The target was an NlpC/P60 domain-containing protein from Mycobacterium.

Target sequence: MARIAVKAALTRLGRPYVWGPKGPNQFDCSGLVHWAYAQAGITLGPDTYTQIHQGAPVARGHVEAGDLIFPHAGHVMLAISPTECVEAQQSGVPVKISPMPASYVARRPA

Starting minibinder sequence: QLLRLTPKQMRELRRYVESGAKRLVLEAEAVDPDTDEVVPARVTFVKIRRDGKIYVDIIARDPNGKILIQATLRSKNVIEIMELLNANQ

The predicted pose of the binder on its target:
Amino acid sequence: MARIAVKAALTRLGRPYVWGPKGPNQFDCSGLVHWAYAQAGITLGPDTYTQIHQGAPVARGHVEAGDLIFPHAGHVMLAISPTECVEAQQSGVPVKISPMPASYVARRPA
Amino acid sequence: QLLRLTPKQMRELRRYVESGAKRLVLEAEAVDPDTDEVVPARVTFVKIRRDGKIYVDIIARDPNGKILIQATLRSKNVIEIMELLNANQ
């Protein structure tokens, strides 16, 4: 499940950020992770505030590929490894790989 | 395989990461996310210092300047992540 979601999200590198969409060609932050997990057959909530309550909590230092990473309220990223995430960050920035943030809440949906 | 680096290019990248050089440019190939076609890609690596750490900004562009891949990685993680993108077949 998680491997399928990570691979799906990586196919979207370079796609534009647009507030609201859930793919396949445009994404906001929660839309990217929602779309990615839908490819793995898992339905996440429609926004970060729903998504942050889905799955099991993950302690800092235990992040694995596929975990949802919330650096603050209103933003979500998808871990591709313990140290990097893929994200739709903001308008004007295409879907990209970024370092794991210094602080975050993490959830394991699958 | 989102990004296609040869073994020679991966060795060159390892040397770059371990060196004092700020910039590296590789002429490689990448998958265009709109067409799923493999296209020529200029891959540019730039070291930046941030919060006492070295990061590498990575951009792969097609011949028209279209961004195919964008990543900012801790310098120590560059090889692992580039291998992931190269091996994701």
């Amino acid at each position: 499940m998680a491997r399928i979601a990570v691979k799906a999200a990586l196919t979207r590198l370079g796609r534009p950020y647009v507030w609201g969409p859930k793919g396949p060609n445009q994404f906001d932050c929660s839309g990217l992770v929602h779309w990615a997990y839908a490819q793995a057959g898992i339905t996440l909530g429609p926004d970060t505030y729903t998504q942050i309550h889905q799955g099991a909590p993950v302690a800092r230092g235990h992040v694995e590929a596929g975990d949802l990473i919330f650096p603050h309220a209103g933003h979500v990223m998808l871990a591709i490894s313990p140290t990097e995430c893929v994200e739709a960050q903001q308008s004007g920035v295409p879907v990209k790989i970024s370092p794991m943030p210094a602080s975050y809440v993490a959830r394991r949906p699958a | 395989q989102l990004l296609r680096l040869t073994p020679k290019q991966m060795r060159e990248l390892r040397r770059y990461v371990e060196s004092g050089a700020k910039r590296l440019v590789l002429e490689a190939e990448a998958v265009d996310p709109d067409t799923d076609e493999v296209v020529p890609a200029r891959v540019t690596f730039v070291k930046i210092r941030r919060d006492g750490k070295i990061y590498v900004d990575i951009i792969a562009r097609d011949p028209n300047g279209k961004i195919l891949i964008q990543a900012t990685l801790r310098s120590k993680n560059v090889i692992e992540i580039m291998e992931l993108l190269n091996a994701n077949q």

All structures and outcomes here were predicted by computer, and none was measured in an experiment.

Round 1 tried Asn77Leu in the binder's second helix, where the asparagine hydrogen-bonded to and rested against target Glu84. Computed binding hardly moved. Leucine lost the hydrogen bond and only grazed target Ser81, Thr83 and Glu84. Binder Arg50 newly reached target Pro99, and binder Arg74 reached Thr83 and Glu84, perhaps offsetting the loss. The starting design remained the current lead.

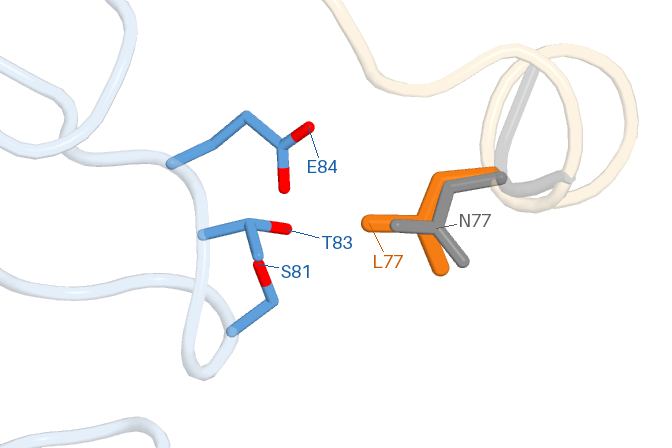
Asn77Leu near target Ser81, Thr83 and Glu84, with the old binder laid onto the new pose; close-ups show the old side chain gray, the new one orange and target residues blue. Dashes in these pictures mark polar contacts in a single prediction; the discussion ignores those that don't recur across predictions.

Round 2 made Gln70Glu in the binder's fifth strand. The glutamine lay against target Lys96, and its backbone paired with that of target Ile97. The change was predicted to be harmless but no help, and was not kept. Glutamate preserved these contacts and added a salt bridge to Lys96, whose benefit may have been cancelled by the cost of taking charges out of water.

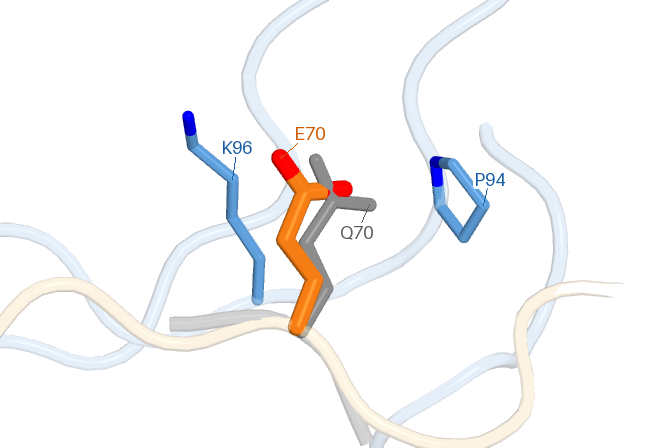
Gln70Glu with target Pro94 and Lys96.

In round 3, Lys8Glu reversed a charge in the binder's first helix, at a position with no lasting target contact. Predicted binding stayed about level, and the lysine was retained. Glutamate did not engage the target either, which probably explains the indifference.

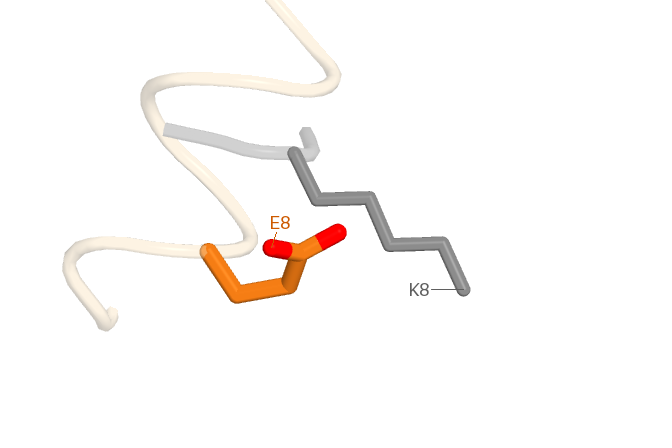
Lys8Glu, with no target residue close enough to draw.

Round 4 shortened a fifth-strand side chain with Ile69Val. The isoleucine had no consistent contact with the target. Computed binding went down, and the variant could not be placed reliably. The contacts did not explain this, though the missing methyl group may have supported the strand.

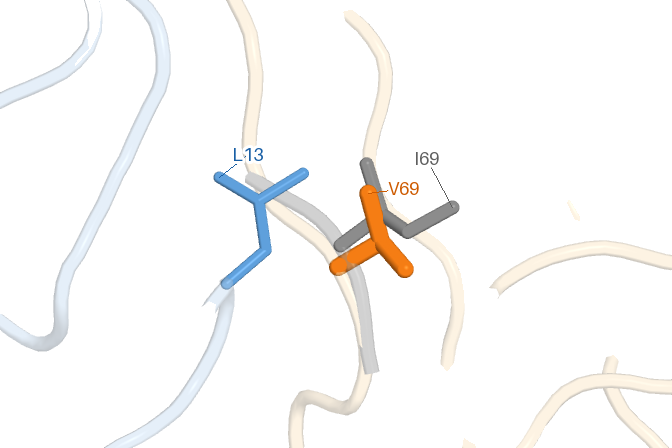
Ile69Val with target Leu13.

Round 5 tested Leu2Trp in the binder's first strand, where leucine sat against Thr11 on a target helix. This was expected to hurt. No dependable complex emerged, possibly because the broad indole ring could not fit beside that helix.

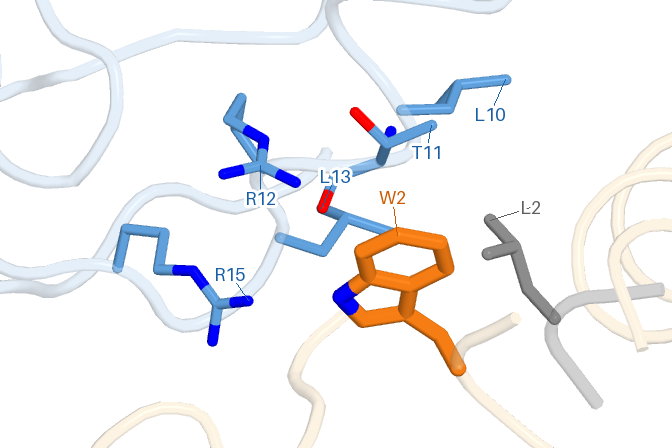
Leu2Trp with target Leu10, Thr11, Arg12, Leu13 and Arg15.

Ile81Phe followed in round 6, at a second-helix position that brushed target Ile80 and Ile97. Predicted binding was weaker, and the binder's placement became uncertain. Light contact need not mean spare room, and a rigid ring may have suited this space less well than a branched aliphatic chain.

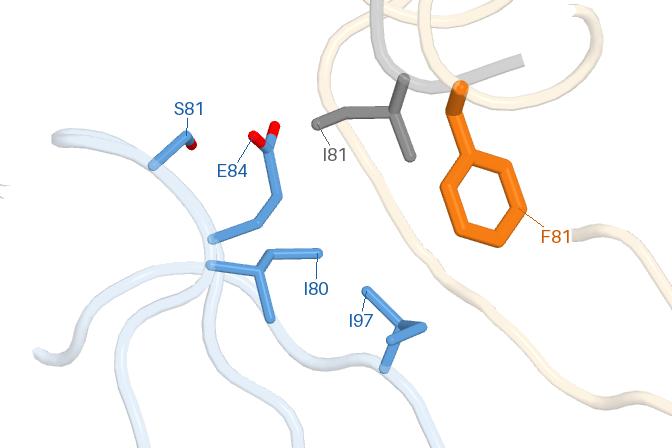
Ile81Phe with target Ile80, Ser81, Glu84 and Ile97.

Round 7 combined Leu68Phe in the fifth strand with Leu85Lys in the second helix. Binder Leu68 lightly touched target Leu13 and Gly14, while binder Leu85 skimmed target Leu10 and Leu13. Computed binding fell sharply, with no trustworthy arrangement of the chains. A charge facing the target's leucines was a plausible cause, but the phenylalanine could also have been responsible.

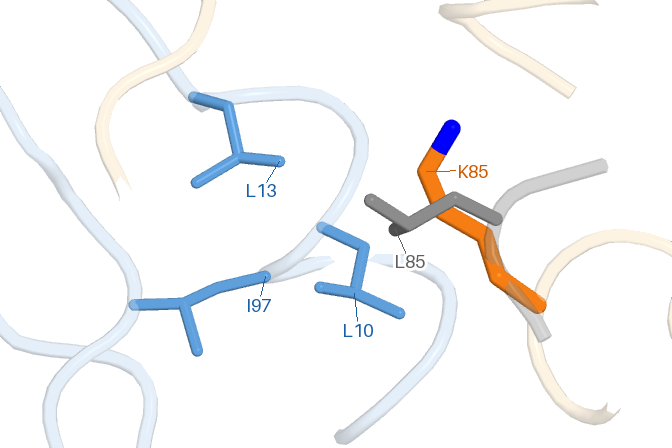
Leu85Lys with target Leu10, Leu13 and Ile97, the variant laid onto the earlier design's pose.

Round 8 introduced Leu73Arg in the fifth strand, where leucine leaned on target Glu84. The change was predicted to be very harmful, and the binder found no convincing position. Although arginine can pair with glutamate, this site also lay near target Ile80 and Ile97 and probably needed a nonpolar side chain.

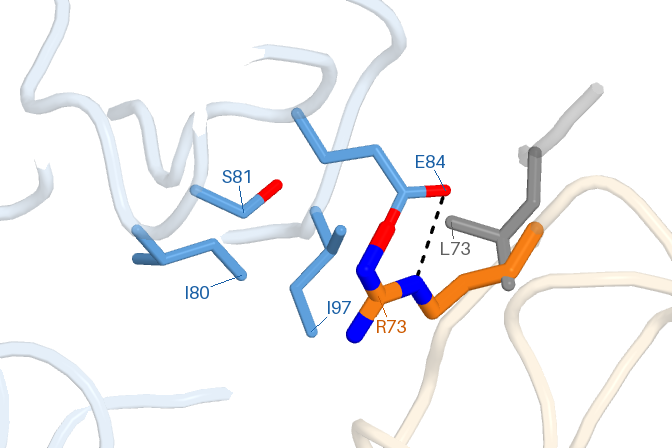
Leu73Arg with target Ile80, Ser81, Glu84 and Ile97.

Round 9 paired Tyr55Phe with Ala71Thr. Tyr55, in the binder's fourth strand, rested on target Pro99, and Ala71, in the fifth, met target Ile97. Predicted binding was much weaker, and the docking was unreliable. Threonine's branch may have crowded Ile97, though its effect could not be separated from the loss of the tyrosine hydroxyl.

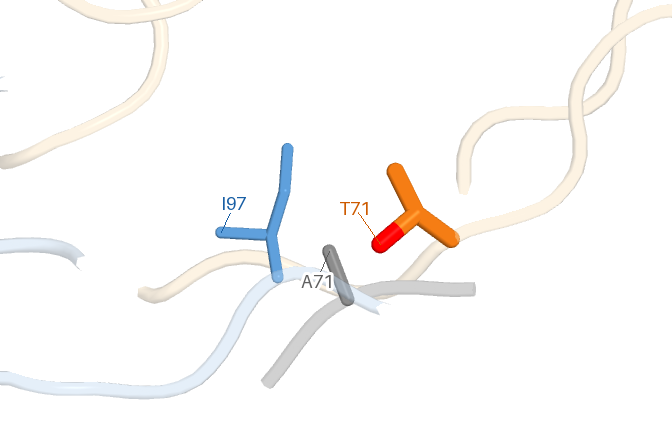
Ala71Thr with target Ile97.

In round 10, Tyr55Arg replaced the ring against target Pro99, and Leu85Phe enlarged the side chain grazing target Leu10 and Leu13. Together they were expected to hurt badly, and no credible binding mode was found. Losing the aromatic face at 55, adding bulk at 85, or both could have been the cause. The starting design was still the current lead.

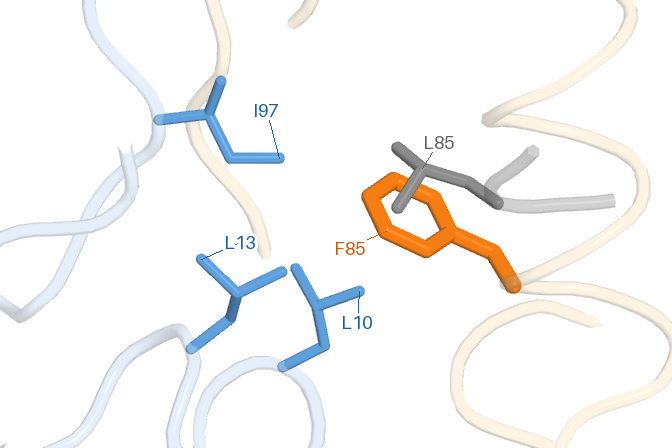
Leu85Phe with target Leu10, Leu13 and Ile97.

Round 11 made Gln1Met and Gln70Met. Binder Gln1 had no regular target partner, while Gln70 touched target Lys96 and paired by its backbone with target Ile97. Computed binding went up, and this variant became the current lead. Met70 kept those contacts and also reached target Pro94, whereas Met1 remained unengaged. Methionine plausibly suited the proline ring and the hydrocarbon stem of Lys96, but neither change was tested alone.

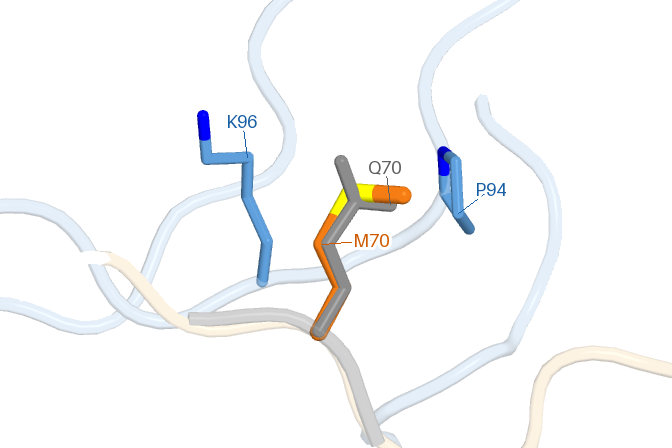
Gln70Met with target Pro94 and Lys96.

Round 12 tried Pro33Tyr in a binder loop, where the proline in the current lead lay against target Gly14 and Arg15. Predicted binding weakened, so proline stayed. Tyrosine retained those neighbours, reached target Leu13 and hydrogen-bonded to the Gly14 backbone. The added contacts did not account for the decline; proline's rigidity may have mattered more.

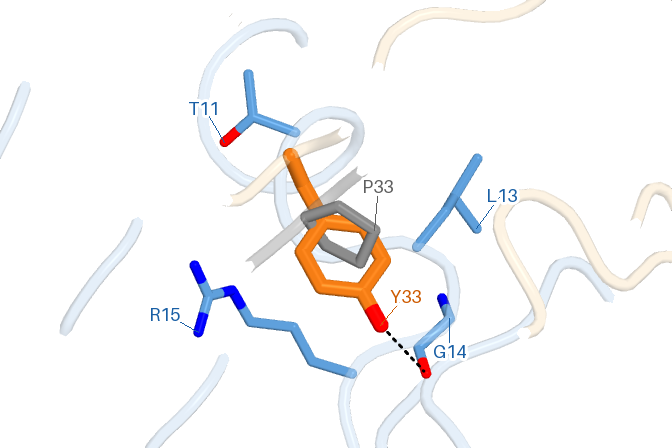
Pro33Tyr with target Thr11, Leu13, Gly14 and Arg15.

Round 13 tested Leu68Met, at the fifth-strand position that only brushed target Leu13 and Gly14. It was predicted to be helpful and joined the current lead. Methionine's own contact was just as faint, but binder Met1 gained backbone hydrogen bonds to target Thr11 and Leu13, and binder Asp32 formed a salt bridge with target Arg15. Meanwhile, binder Leu2 left target Leu10, and binder Pro33 drew away from Gly14 and Arg15. The benefit seemed indirect, with the flexible side chain perhaps letting this end of the interface resettle.

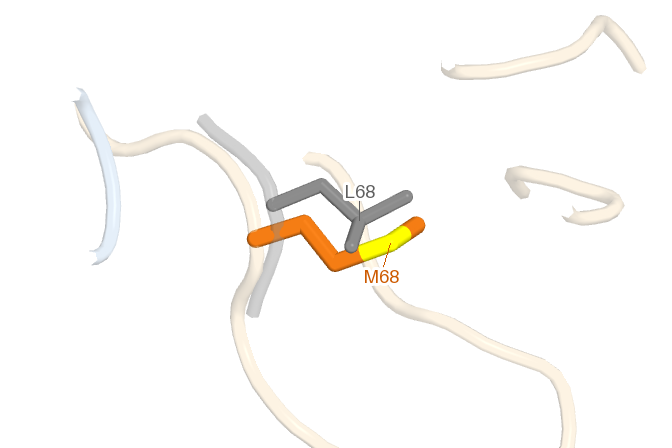
Leu68Met, with no target residue close enough to draw.

Round 14 made Thr72Met in the fifth strand. The threonine paired through its backbone with target Ile97 and touched target Pro99. Computed binding was essentially unchanged, and the change was set aside. Methionine made the same contacts, suggesting that the backbone mattered more here than the choice between these side chains.

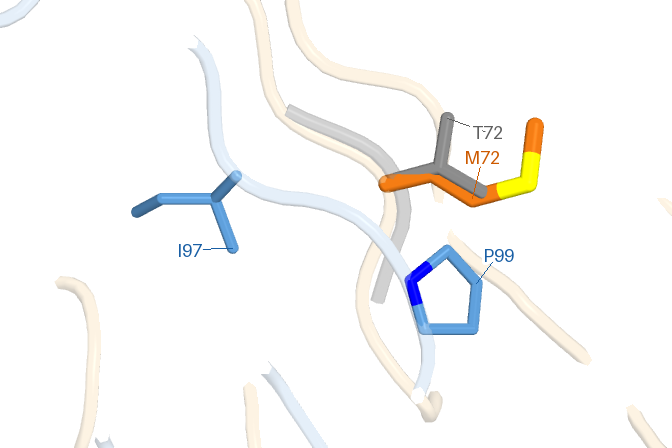
Thr72Met with target Ile97 and Pro99.

In round 15, Ala71Asn replaced the methyl group that sat against target Ile97. Predicted binding dropped steeply. Asparagine still touched Ile97 and hydrogen-bonded to its backbone, but binder Met70 lost both its own backbone pairing with Ile97 and its contact with target Lys96. The bond from binder Met1 to target Thr11 also disappeared. The larger side chain apparently pried the paired strands apart.

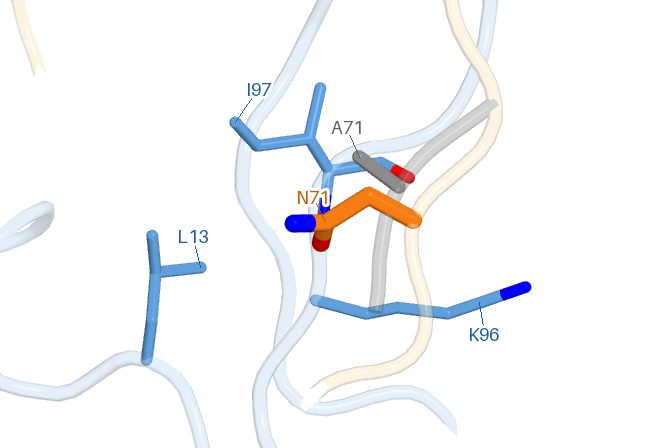
Ala71Asn with target Leu13, Lys96 and Ile97.

Round 16 tried Ala71Leu, offering target Ile97 a larger nonpolar partner in place of alanine. This too was predicted to be very harmful, and the complex could not be modelled with confidence. Since polar and nonpolar replacements both fared poorly, size was the likely problem, which also fitted the threonine variant in round 9.

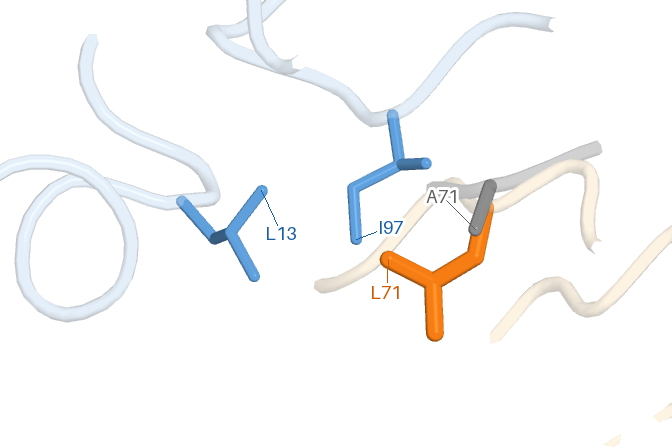
Ala71Leu with target Leu13 and Ile97.

Round 17 introduced Leu85Trp. In the current lead, this leucine nestled against target Leu10, Leu13 and Ile97. Computed binding went far down, leaving no well-defined placement. Tryptophan was probably too bulky for the patch. The earlier lysine and phenylalanine variants were consistent with a preference for leucine, although each had carried a second change.

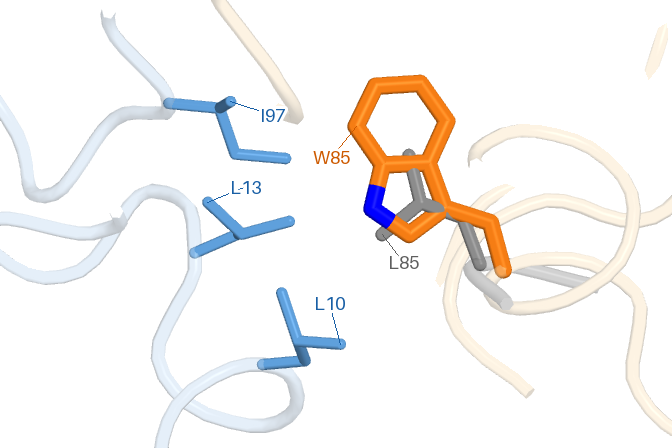
Leu85Trp with target Leu10, Leu13 and Ile97, the variant laid onto the earlier design's pose.

Round 18 tested Tyr55Trp, at the fourth-strand ring lying on target Pro99. Predicted binding was stronger, and the change was kept. Tryptophan stayed on Pro99, now joined by binder Arg50, while binder Arg74 reached target Thr83. Binder Met70 lost touch with target Pro94, and binder Leu85 with target Ile97. The wider aromatic face probably covered the proline better, though the surrounding shifts may have contributed.

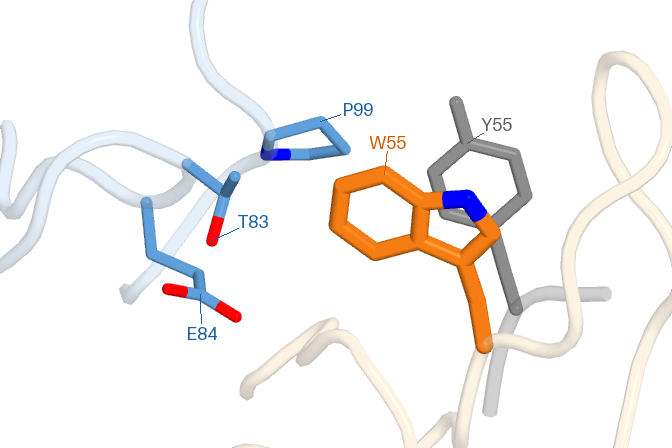
Tyr55Trp with target Thr83, Glu84 and Pro99.

That variant was the best overall, carrying Gln1Met, Tyr55Trp, Leu68Met and Gln70Met. Its predicted binding was far stronger than that of the starting design, and its interface was modelled with confidence.

Final sequence: MLLRLTPKQMRELRRYVESGAKRLVLEAEAVDPDTDEVVPARVTFVKIRRDGKIWVDIIARDPNGKIMIMATLRSKNVIEIMELLNANQ

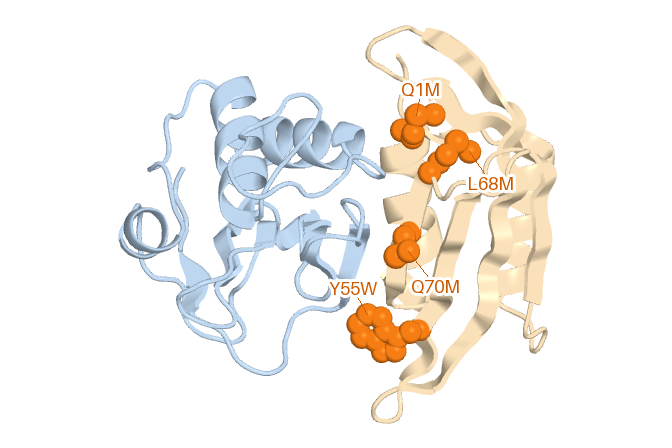
The final complex, with the target pale blue, the binder pale orange and side chains that differ from the start as orange spheres.

For this target, the predictions favored a binder strand paired with the backbone of target Ile97 through positions 70 and 72, with a small alanine at 71 between them. Methionine suited position 70 beside target Lys96, while threonine and methionine served equally at 72. Target Pro99 was best matched by a broad aromatic ring at binder position 55. Aliphatic side chains were favored at binder Ile69, Leu73, Ile81 and Leu85, facing the nonpolar surface of target Leu10, Leu13, Ile80 and Ile97, along with Leu2 against target Thr11 and a flexible methionine at 68.

Polar contacts lined the edges of the final model. Binder Asp32 and Asp34 met target Arg15, with Asp34 also reaching Arg12. The backbone of binder Met1 bonded to target Thr11 and Leu13, and binder Arg74 and Asn77 engaged target Thr83 and Glu84, although Asn77 was replaceable. The predictions argued against enlarging binder position 71, placing aromatic rings at 2, 81 or 85, putting arginine at 73, trimming Ile69 or exchanging Pro33 for tyrosine. They rewarded a close fit more reliably than an extra hydrogen bond or salt bridge.